A binder for this site on the lambda repressor-like DNA-binding protein has to cover hydrophobic side chains spread over several helices while accommodating the acidic and basic residues between them. Burying the former is generally favorable, but burying a charge without a partner is costly.

Target sequence: MQTLAEIIKEYRSEHNLSLREFSNLCGVSHTYIDKIEKNRDPRNGKAVEPTLDMLEKMSFGLNLTLKELLTKLGKIQPNTQQDDELLKKVNSKEDNEVNELINRLASLDSDDKNAIKKMIDNAYYKAVNTKKE

The starting design was an 81-residue minibinder with four helices: MSEEERRKDIKTSAKYMALVAVNDFIEERKKEGKEATDKEIRNIFYKAYREYKFMLVTGEIDVEIFMKSIRKNERIFRKLQ

Predicted structure:
């Protein structure tokens, strides 16, 4: 179990990200990230308590799913009744989006499935290939 | 392009590439005479999604080039909606 401050500090250090670079990656103000890392609002001295929406934004920048971030913070404990509603909400959203995408691909005929796969593979090769004509 | 739009494109690109990884895993399990479990599929997807998302964020995969190629084939990708 880690604090959010520890998670962000470790990630920024590992990836050589400035406070501004990380905040831009998340879509969160750098002032807010600074408060999180210091674990205190300088205006009132109280611990900063991020909303679920802010945690979701920070999970994107940390390269974690929201579920993974909440688990690292100890906010989700699969075996406790108290966390069932939050865990259910988070699981349902993430799992539904993934399941729908997989099911849509699986429902396509073989020709369409192969065409999509080939087009994604070609897009990838173009996007990583530094050799130009 | 706004930063919000870029983050959205990164998410879409990572999802499509992770989807291919899942499809490849399912096809490999069929060749072995086995079915992929829901747990295995979910694990493969999120592992691949995380790796591709990081490559897009760092610029190892150019999201603008990737999405430009996808948008040229918009008609068929609409089938994934």
């Amino acid at each position: 179990m880690q604090t959010l401050a520890e998670i962000i500090k470790e990630y920024r250090s590992e990836h050589n990200l400035s406070l501004r670079e990380f905040s831009n990656l998340c879509g969160v103000s750098h002032t807010y990230i600074d408060k999180i890392e210091k674990n205190r609002d300088p205006r009132n001295g109280k611990a900063v308590e991020p909303t679920l929406d802010m945690l979701e934004k920070m999970s994107f920048g940390l390269n974690l799913t929201l579920k993974e971030l909440l688990t690292k913070l100890g906010k989700i404990q699969p075996n406790t009744q108290q966390d069932d509603e939050l865990l259910k909400k988070v699981n349902s959203k993430e799992d539904n989006e993934v399941n729908e995408l997989i099911n849509r691909l699986a429902s396509l005929d073989s020709d369409d499935k192969n065409a999509i796969k080939k087009m994604i593979d070609n897009a990838y090769y173009k996007a990583v290939n530094t050799k130009k004509e | 392009m706004s930063e919000e739009e870029r983050r959205k494109d990164i998410k879409t690109s990572a999802k499509y590439m992770a989807l291919v990884a899942v499809n490849d895993f399912i096809e490999e399990r069929k060749k072995e005479g086995k079915e992929a479990t829901d747990k295995e599929i979910r694990n493969i997807f999120y592992k691949a999604y995380r790796e591709y998302k990081f490559m897009l964020v760092t610029g190892e995969i150019d999201v603008e080039i990737f999405m430009k190629s996808i948008r040229k084939n918009e008609r068929i990708f609409r089938k994934l909606q």

All structures and binding effects described here were computed, and none was measured at the bench. Each step added substitutions to the parent, the best design so far, which was replaced only when a variant ranked higher.

## Step 1

Changing tyrosine 16 to proline, aspartate 24 to asparagine, serine 69 to glycine and leucine 80 to phenylalanine made binding far less likely, by the model. No reliable complex emerged, leaving the cause uncertain. Proline and glycine could have destabilized binder helices 1 and 3, and neutral Asn24 could not preserve the salt bridge to target Lys117. In helix 4, Phe80 added bulk where leucine had met target Arg104, Leu105 and Ile116.

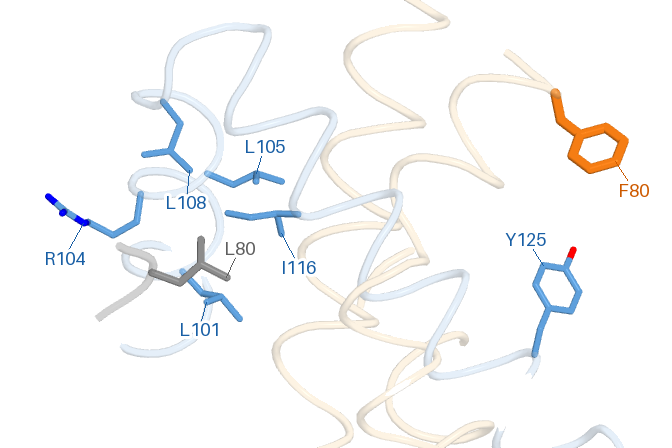
Leucine 80 (gray) to phenylalanine (orange), overlaid on the parent's pose, with target Arg104, Leu105 and Ile116 in blue. Each close-up shows one of several predicted models, with close polar atoms joined by dashes; the text counts only contacts that most of the models share.

## Step 2

Lysine 15 to tryptophan, aspartate 24 to tryptophan, aspartate 62 to phenylalanine and phenylalanine 77 to tyrosine together ranked far lower. The model could not place this binder with confidence. In the parent's helix 1, Lys15 and Asp24 had paired with target Glu97 and Lys117, and two large rings may have fitted those charged surroundings poorly.

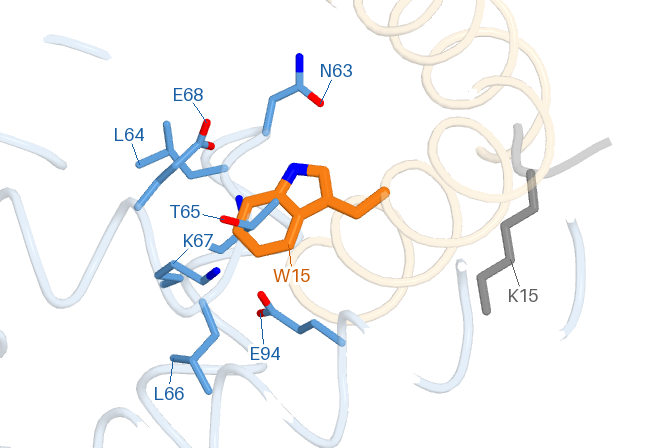
Lysine 15 to tryptophan, overlaid on the parent's pose, with target Asn63, Glu68 and Glu94.

## Step 3

A variant combining tyrosine 16 to valine, lysine 53 to methionine, aspartate 62 to phenylalanine and isoleucine 76 to lysine was predicted to bind much worse. Its placement was unresolved. Binder Lys53, in helix 2, had hydrogen-bonded to the backbone of target Phe60, which a methionine side chain cannot do. Valine may also have fallen short of target Ile120, which binder Tyr16 had touched.

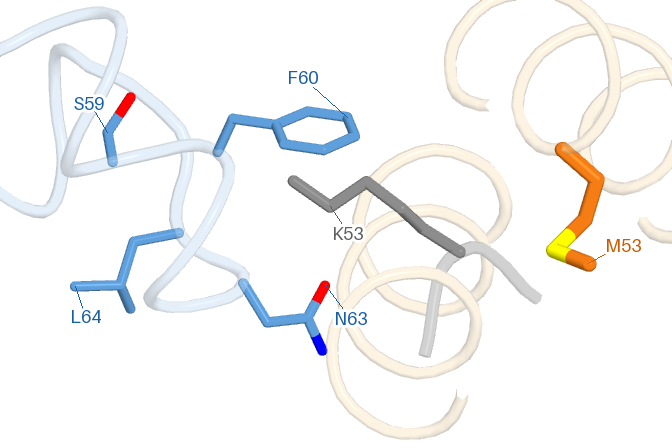
Lysine 53 to methionine, superimposed on the parent's pose, near target Phe60 and Asn63.

## Step 4

Phenylalanine 54 to arginine with phenylalanine 66 to lysine was expected to reduce affinity sharply. Binder Phe54 in helix 2 had rested on target His15, and Phe66 in helix 3 on target Ala123, Tyr124 and Ala127. That second patch offers lysine no countercharge, a plausible problem, although there was no trustworthy complex to inspect.

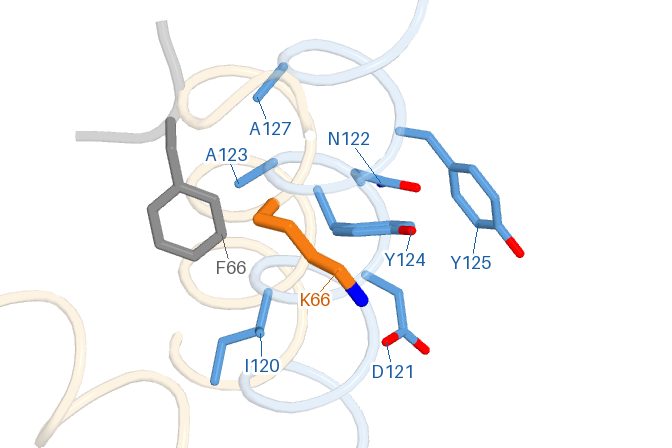
Phenylalanine 66 to lysine, overlaid on the parent's pose, beside target Ala123, Tyr124 and Ala127.

## Step 5

Threonine 12 to isoleucine, methionine 17 to isoleucine, isoleucine 41 to lysine and phenylalanine 54 to lysine left the ranking about level, so the parent stayed. In binder helix 1, position 12 still made no consistent contact, and Ile17 kept methionine's contact with target Tyr124. In helix 2, Lys41 leaned more fully on target Ile102, while Lys54 left target His15. The ring at 54 thus looked dispensable, pointing suspicion in step 4 toward position 66.

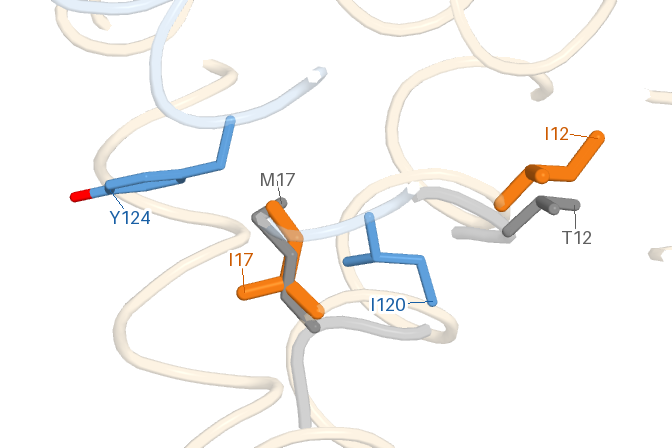
Methionine 17 to isoleucine and threonine 12 to isoleucine, with target Ile120 and Tyr124.

## Step 6

With lysine 15 to glutamate and asparagine 23 to phenylalanine, both in helix 1, predicted binding hardly changed, and neither was kept. Position 15 traded its salt bridge to target Glu97 for packing against target Leu101. Binder Phe23 touched target Leu105 as asparagine had, so the larger ring found no new partner.

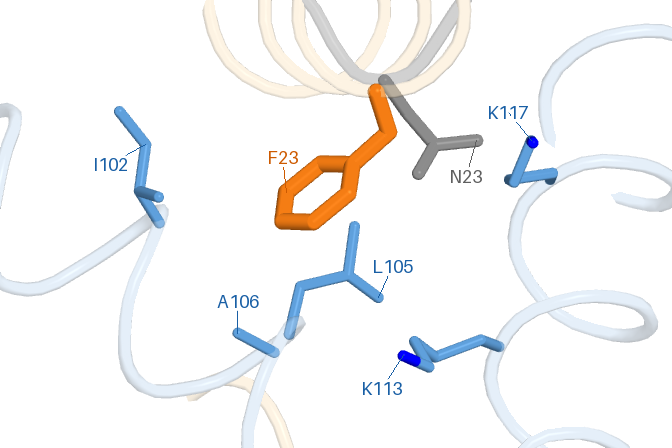
Asparagine 23 to phenylalanine, with target Ile102, Leu105 and Lys113.

## Step 7

The design ranked far lower after lysine 15 to leucine, valine 22 to tyrosine, phenylalanine 66 to leucine and isoleucine 70 to leucine. No dependable pose was found. Helix 3 stayed hydrophobic, but leucines may not have matched the shape of the patch around target Ala123. Alternatively, Tyr22 in helix 1 may have crowded target Ile102, which valine had only grazed.

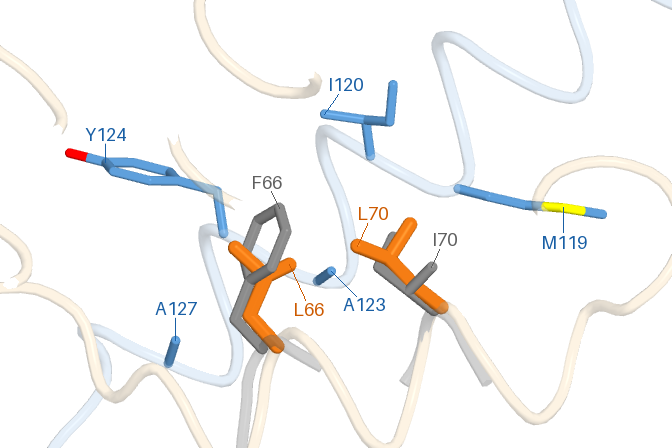
Phenylalanine 66 and isoleucine 70 each to leucine, overlaid on the parent's pose, with target Ile120, Ala123 and Tyr124.

## Step 8

Asparagine 23 to aspartate, phenylalanine 54 to isoleucine, phenylalanine 66 to lysine and serine 69 to alanine gave a design much less likely to bind, by the model. Its docking was uncertain. In the parent's arrangement, binder Asp23 would bring charge to target Leu105, and Lys66 would again do so near target Ala123. Either could have been costly to bury.

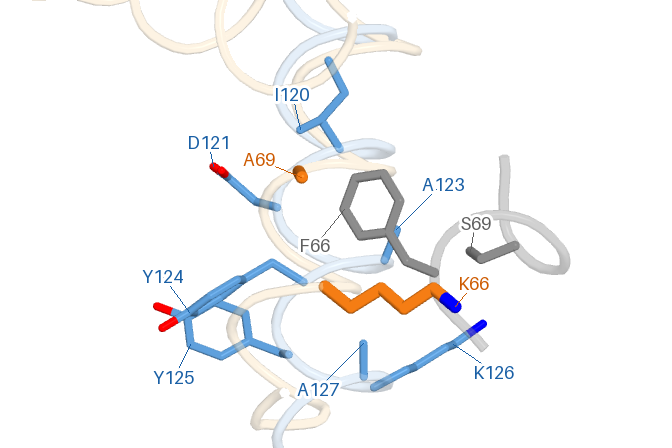
Phenylalanine 66 to lysine and serine 69 to alanine, superimposed on the parent's pose, near target Ala123, Tyr124 and Ala127.

## Step 9

Methionine 17 to phenylalanine, isoleucine 41 to alanine, phenylalanine 54 to glutamate and isoleucine 76 to glutamate were together expected to enhance affinity, and this variant became the parent. Binder Phe17 reached target Ile120 as well as Tyr124, plausibly covering that hydrophobic face better. Ala41 still only brushed target Ile102, and Glu54 gave up the packing on target His15.

In helix 4, Glu76 kept target Met119 but lost Ile116 and sat near the like-charged Asp112. Elsewhere, binder Glu27 gained a salt bridge to target Lys113, and binder Arg42 added contacts with target Val98 and Asn99. No single substitution could be credited.

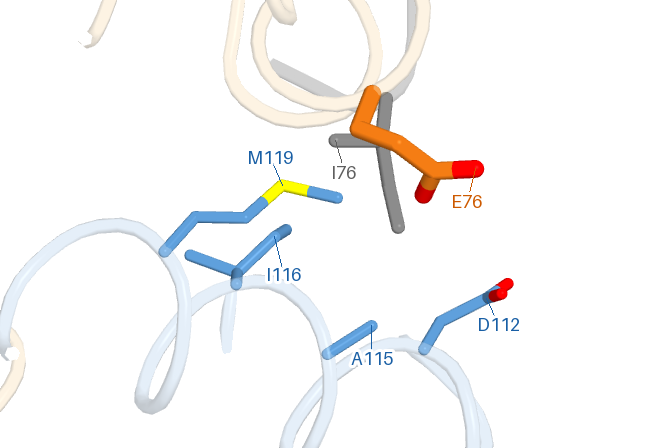
Isoleucine 76 to glutamate, with target Asp112, Ile116 and Met119.

## Step 10

Lysine 15 to glutamate plus isoleucine 65 to threonine ranked higher, and both were carried forward. Binder Glu15 settled against target Leu101, which lysine had scarcely reached in this parent. Binder Thr65, in helix 3, retained isoleucine's contacts with target Lys126, Ala127 and Thr130, and its hydroxyl may have suited that partly polar edge. Since Glu15 also appeared in the neutral step 6, its own contribution remained unclear.

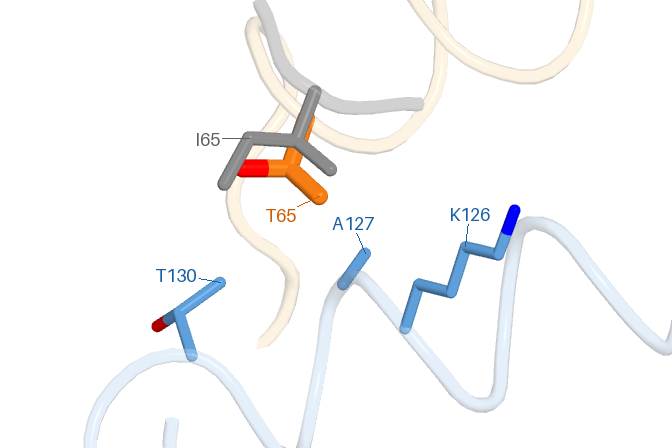
Isoleucine 65 to threonine, beside target Lys126, Ala127 and Thr130.

## Step 11

With arginine 42 to serine and lysine 53 to threonine, both in helix 2, the design was predicted to bind worse. Binder Arg42 had formed a salt bridge with target Asp95 and a hydrogen bond with Asn99, and serine kept neither. Thr53 lost the hydrogen bond to the backbone of target Phe60 and met target Leu87 and Val90 instead. Helix 1 also changed partners, suggesting that the long side chains had helped organize the interface.

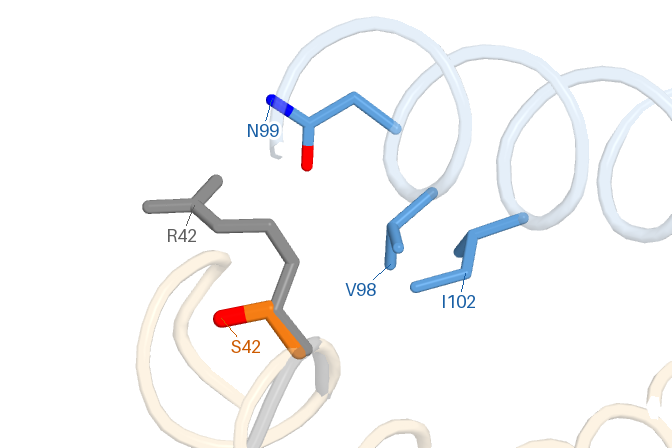
Arginine 42 to serine, with the parent laid onto the new pose, near target Val98, Asn99 and Ile102.

## Step 12

Glutamate 3 to aspartate, arginine 7 to phenylalanine, phenylalanine 45 to tryptophan and glutamine 81 to leucine were expected to reduce affinity greatly. In helix 1, Phe7 kept target Leu25 but lost Gly27, Phe60 and arginine's hydrogen bond to the Asn24 backbone, while Asp3 drew back from target Asn24. In helix 2, Trp45 no longer engaged target Ile102 despite its size, perhaps a mismatch of shape. Position 81 remained marginal.

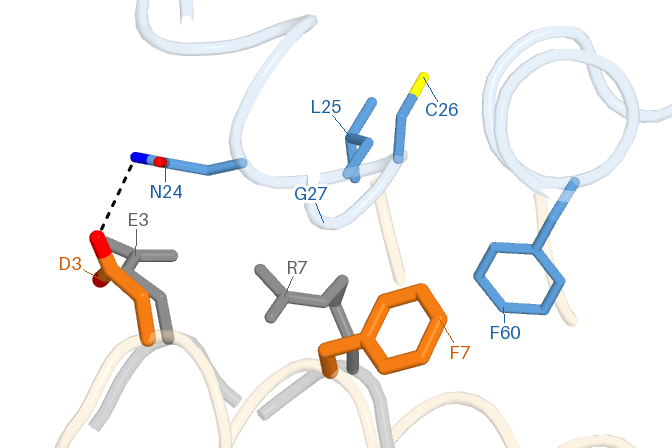
Arginine 7 to phenylalanine and glutamate 3 to aspartate, with target Asn24, Leu25 and Phe60.

## Step 13

Pairing phenylalanine 45 to leucine with phenylalanine 77 to methionine sent the ranking far lower. Like tryptophan, Leu45 held target Val98 and Leu101 but missed Ile102, which binder Leu19 and Val22 also lost. Met77 in helix 4 exchanged a faint contact with target Met119 for packing on Ala115. Phenylalanine seemed the best fit at 45, though neither replacement was tested alone.

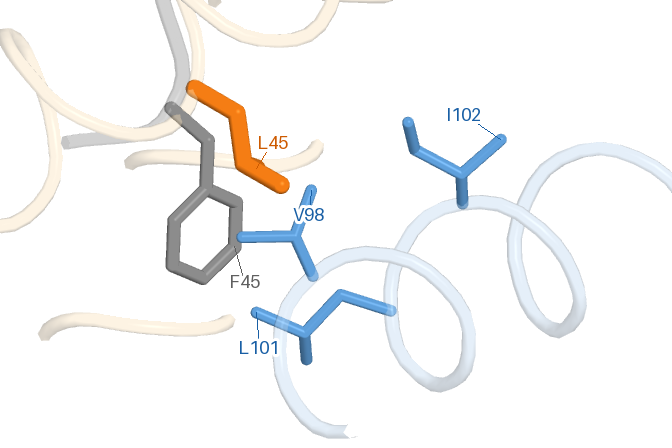
Phenylalanine 45 to leucine, with target Val98, Leu101 and Ile102.

## Step 14

By the model, arginine 7 to threonine and valine 20 to threonine, both in helix 1, made binding much less likely. Binder Thr7 retained only target Phe60, losing the backbone hydrogen bond as in step 12. Thr20 loosened from target Lys117 and Ile120, possibly because a hydroxyl replaced a methyl against nonpolar surface.

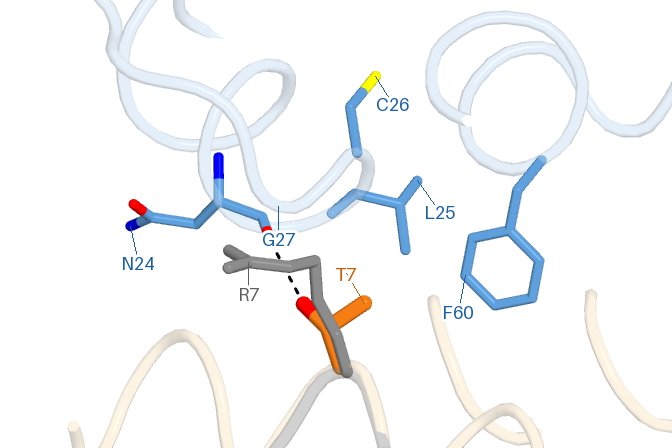
Arginine 7 to threonine, near target Asn24, Leu25, Gly27 and Phe60.

## Step 15

The variant with leucine 19 to lysine and tyrosine 49 to glutamate was predicted to bind far worse. Binder Leu19 in helix 1 had nestled among target Leu101, Ile102 and Leu105. Lysine kept only Leu101 and approached the positive target Arg104, and the pose shifted. Lost packing and repulsion offered a likely explanation, although Glu49 in helix 2, which skimmed target Phe60 as tyrosine had, could have contributed.

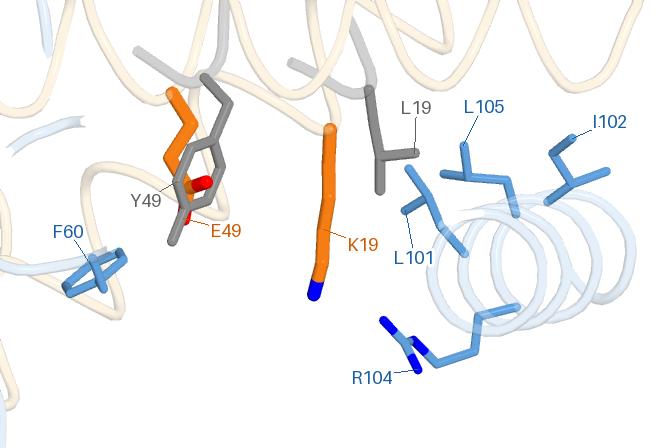
Leucine 19 to lysine and tyrosine 49 to glutamate, with target Phe60, Leu101 and Arg104.

## Step 16

Tyrosine 16 to histidine, arginine 50 to glutamate, aspartate 62 to serine and phenylalanine 66 to serine ranked much lower. The model settled on no convincing complex. Binder Arg50 in helix 2 had paired with target Glu68, which glutamate would tend to repel. Ser66 was probably too small and polar to cover target Ile120, Ala123, Tyr124 and Ala127.

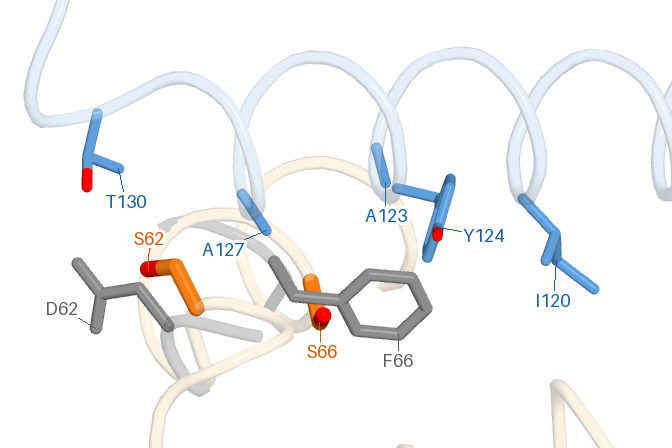
Phenylalanine 66 and aspartate 62 each to serine, overlaid on the parent's pose, with target Tyr124, Ala127 and Thr130.

## The best design and its lessons

The step 10 variant was best overall, ranking far above the start with a confidently predicted interface: MSEEERRKDIKTSAEYFALVAVNDFIEERKKEGKEATDKEARNIFYKAYREYKEMLVTGEIDVETFMKSIRKNEREFRKLQ

It carried Phe17, Ala41, Glu54 and Glu76 from step 9, plus Glu15 and Thr65 from step 10.

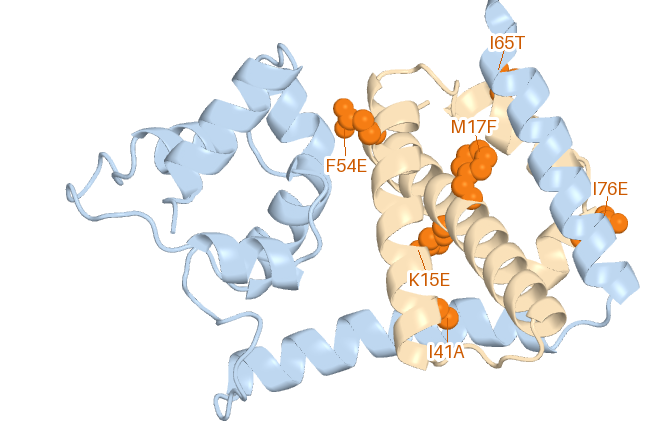
The final complex, with the target pale blue, the binder pale orange and side chains that differ from the start as orange spheres.

The predictions favored a binder with closely fitted hydrophobic side chains on two patches. Binder Leu19 and Phe45 covered the target's Val98, Leu101, Ile102 and Leu105, while binder Tyr16, Phe17, Val20, Phe66 and Ile70 covered the face around target Ile120, Ala123 and Tyr124.

Around these, the model favored keeping charged residues with specific partners. Binder Arg7 and Lys53 reached the target backbone at Asn24 and Phe60, and binder Asp24, Arg42 and Arg50 paired with target Lys117, Asp95 and Glu68, respectively. Binder positions 15, 41, 54, 65 and 76 were more forgiving and accepted polar or charged replacements.

The predictions argued against putting charge at binder positions 19 or 66, replacing the phenylalanines at 45 and 66, shortening the long basic side chains at 7, 42 and 53, and placing proline or glycine within helices. Because every step combined substitutions, each of these preferences is an inference.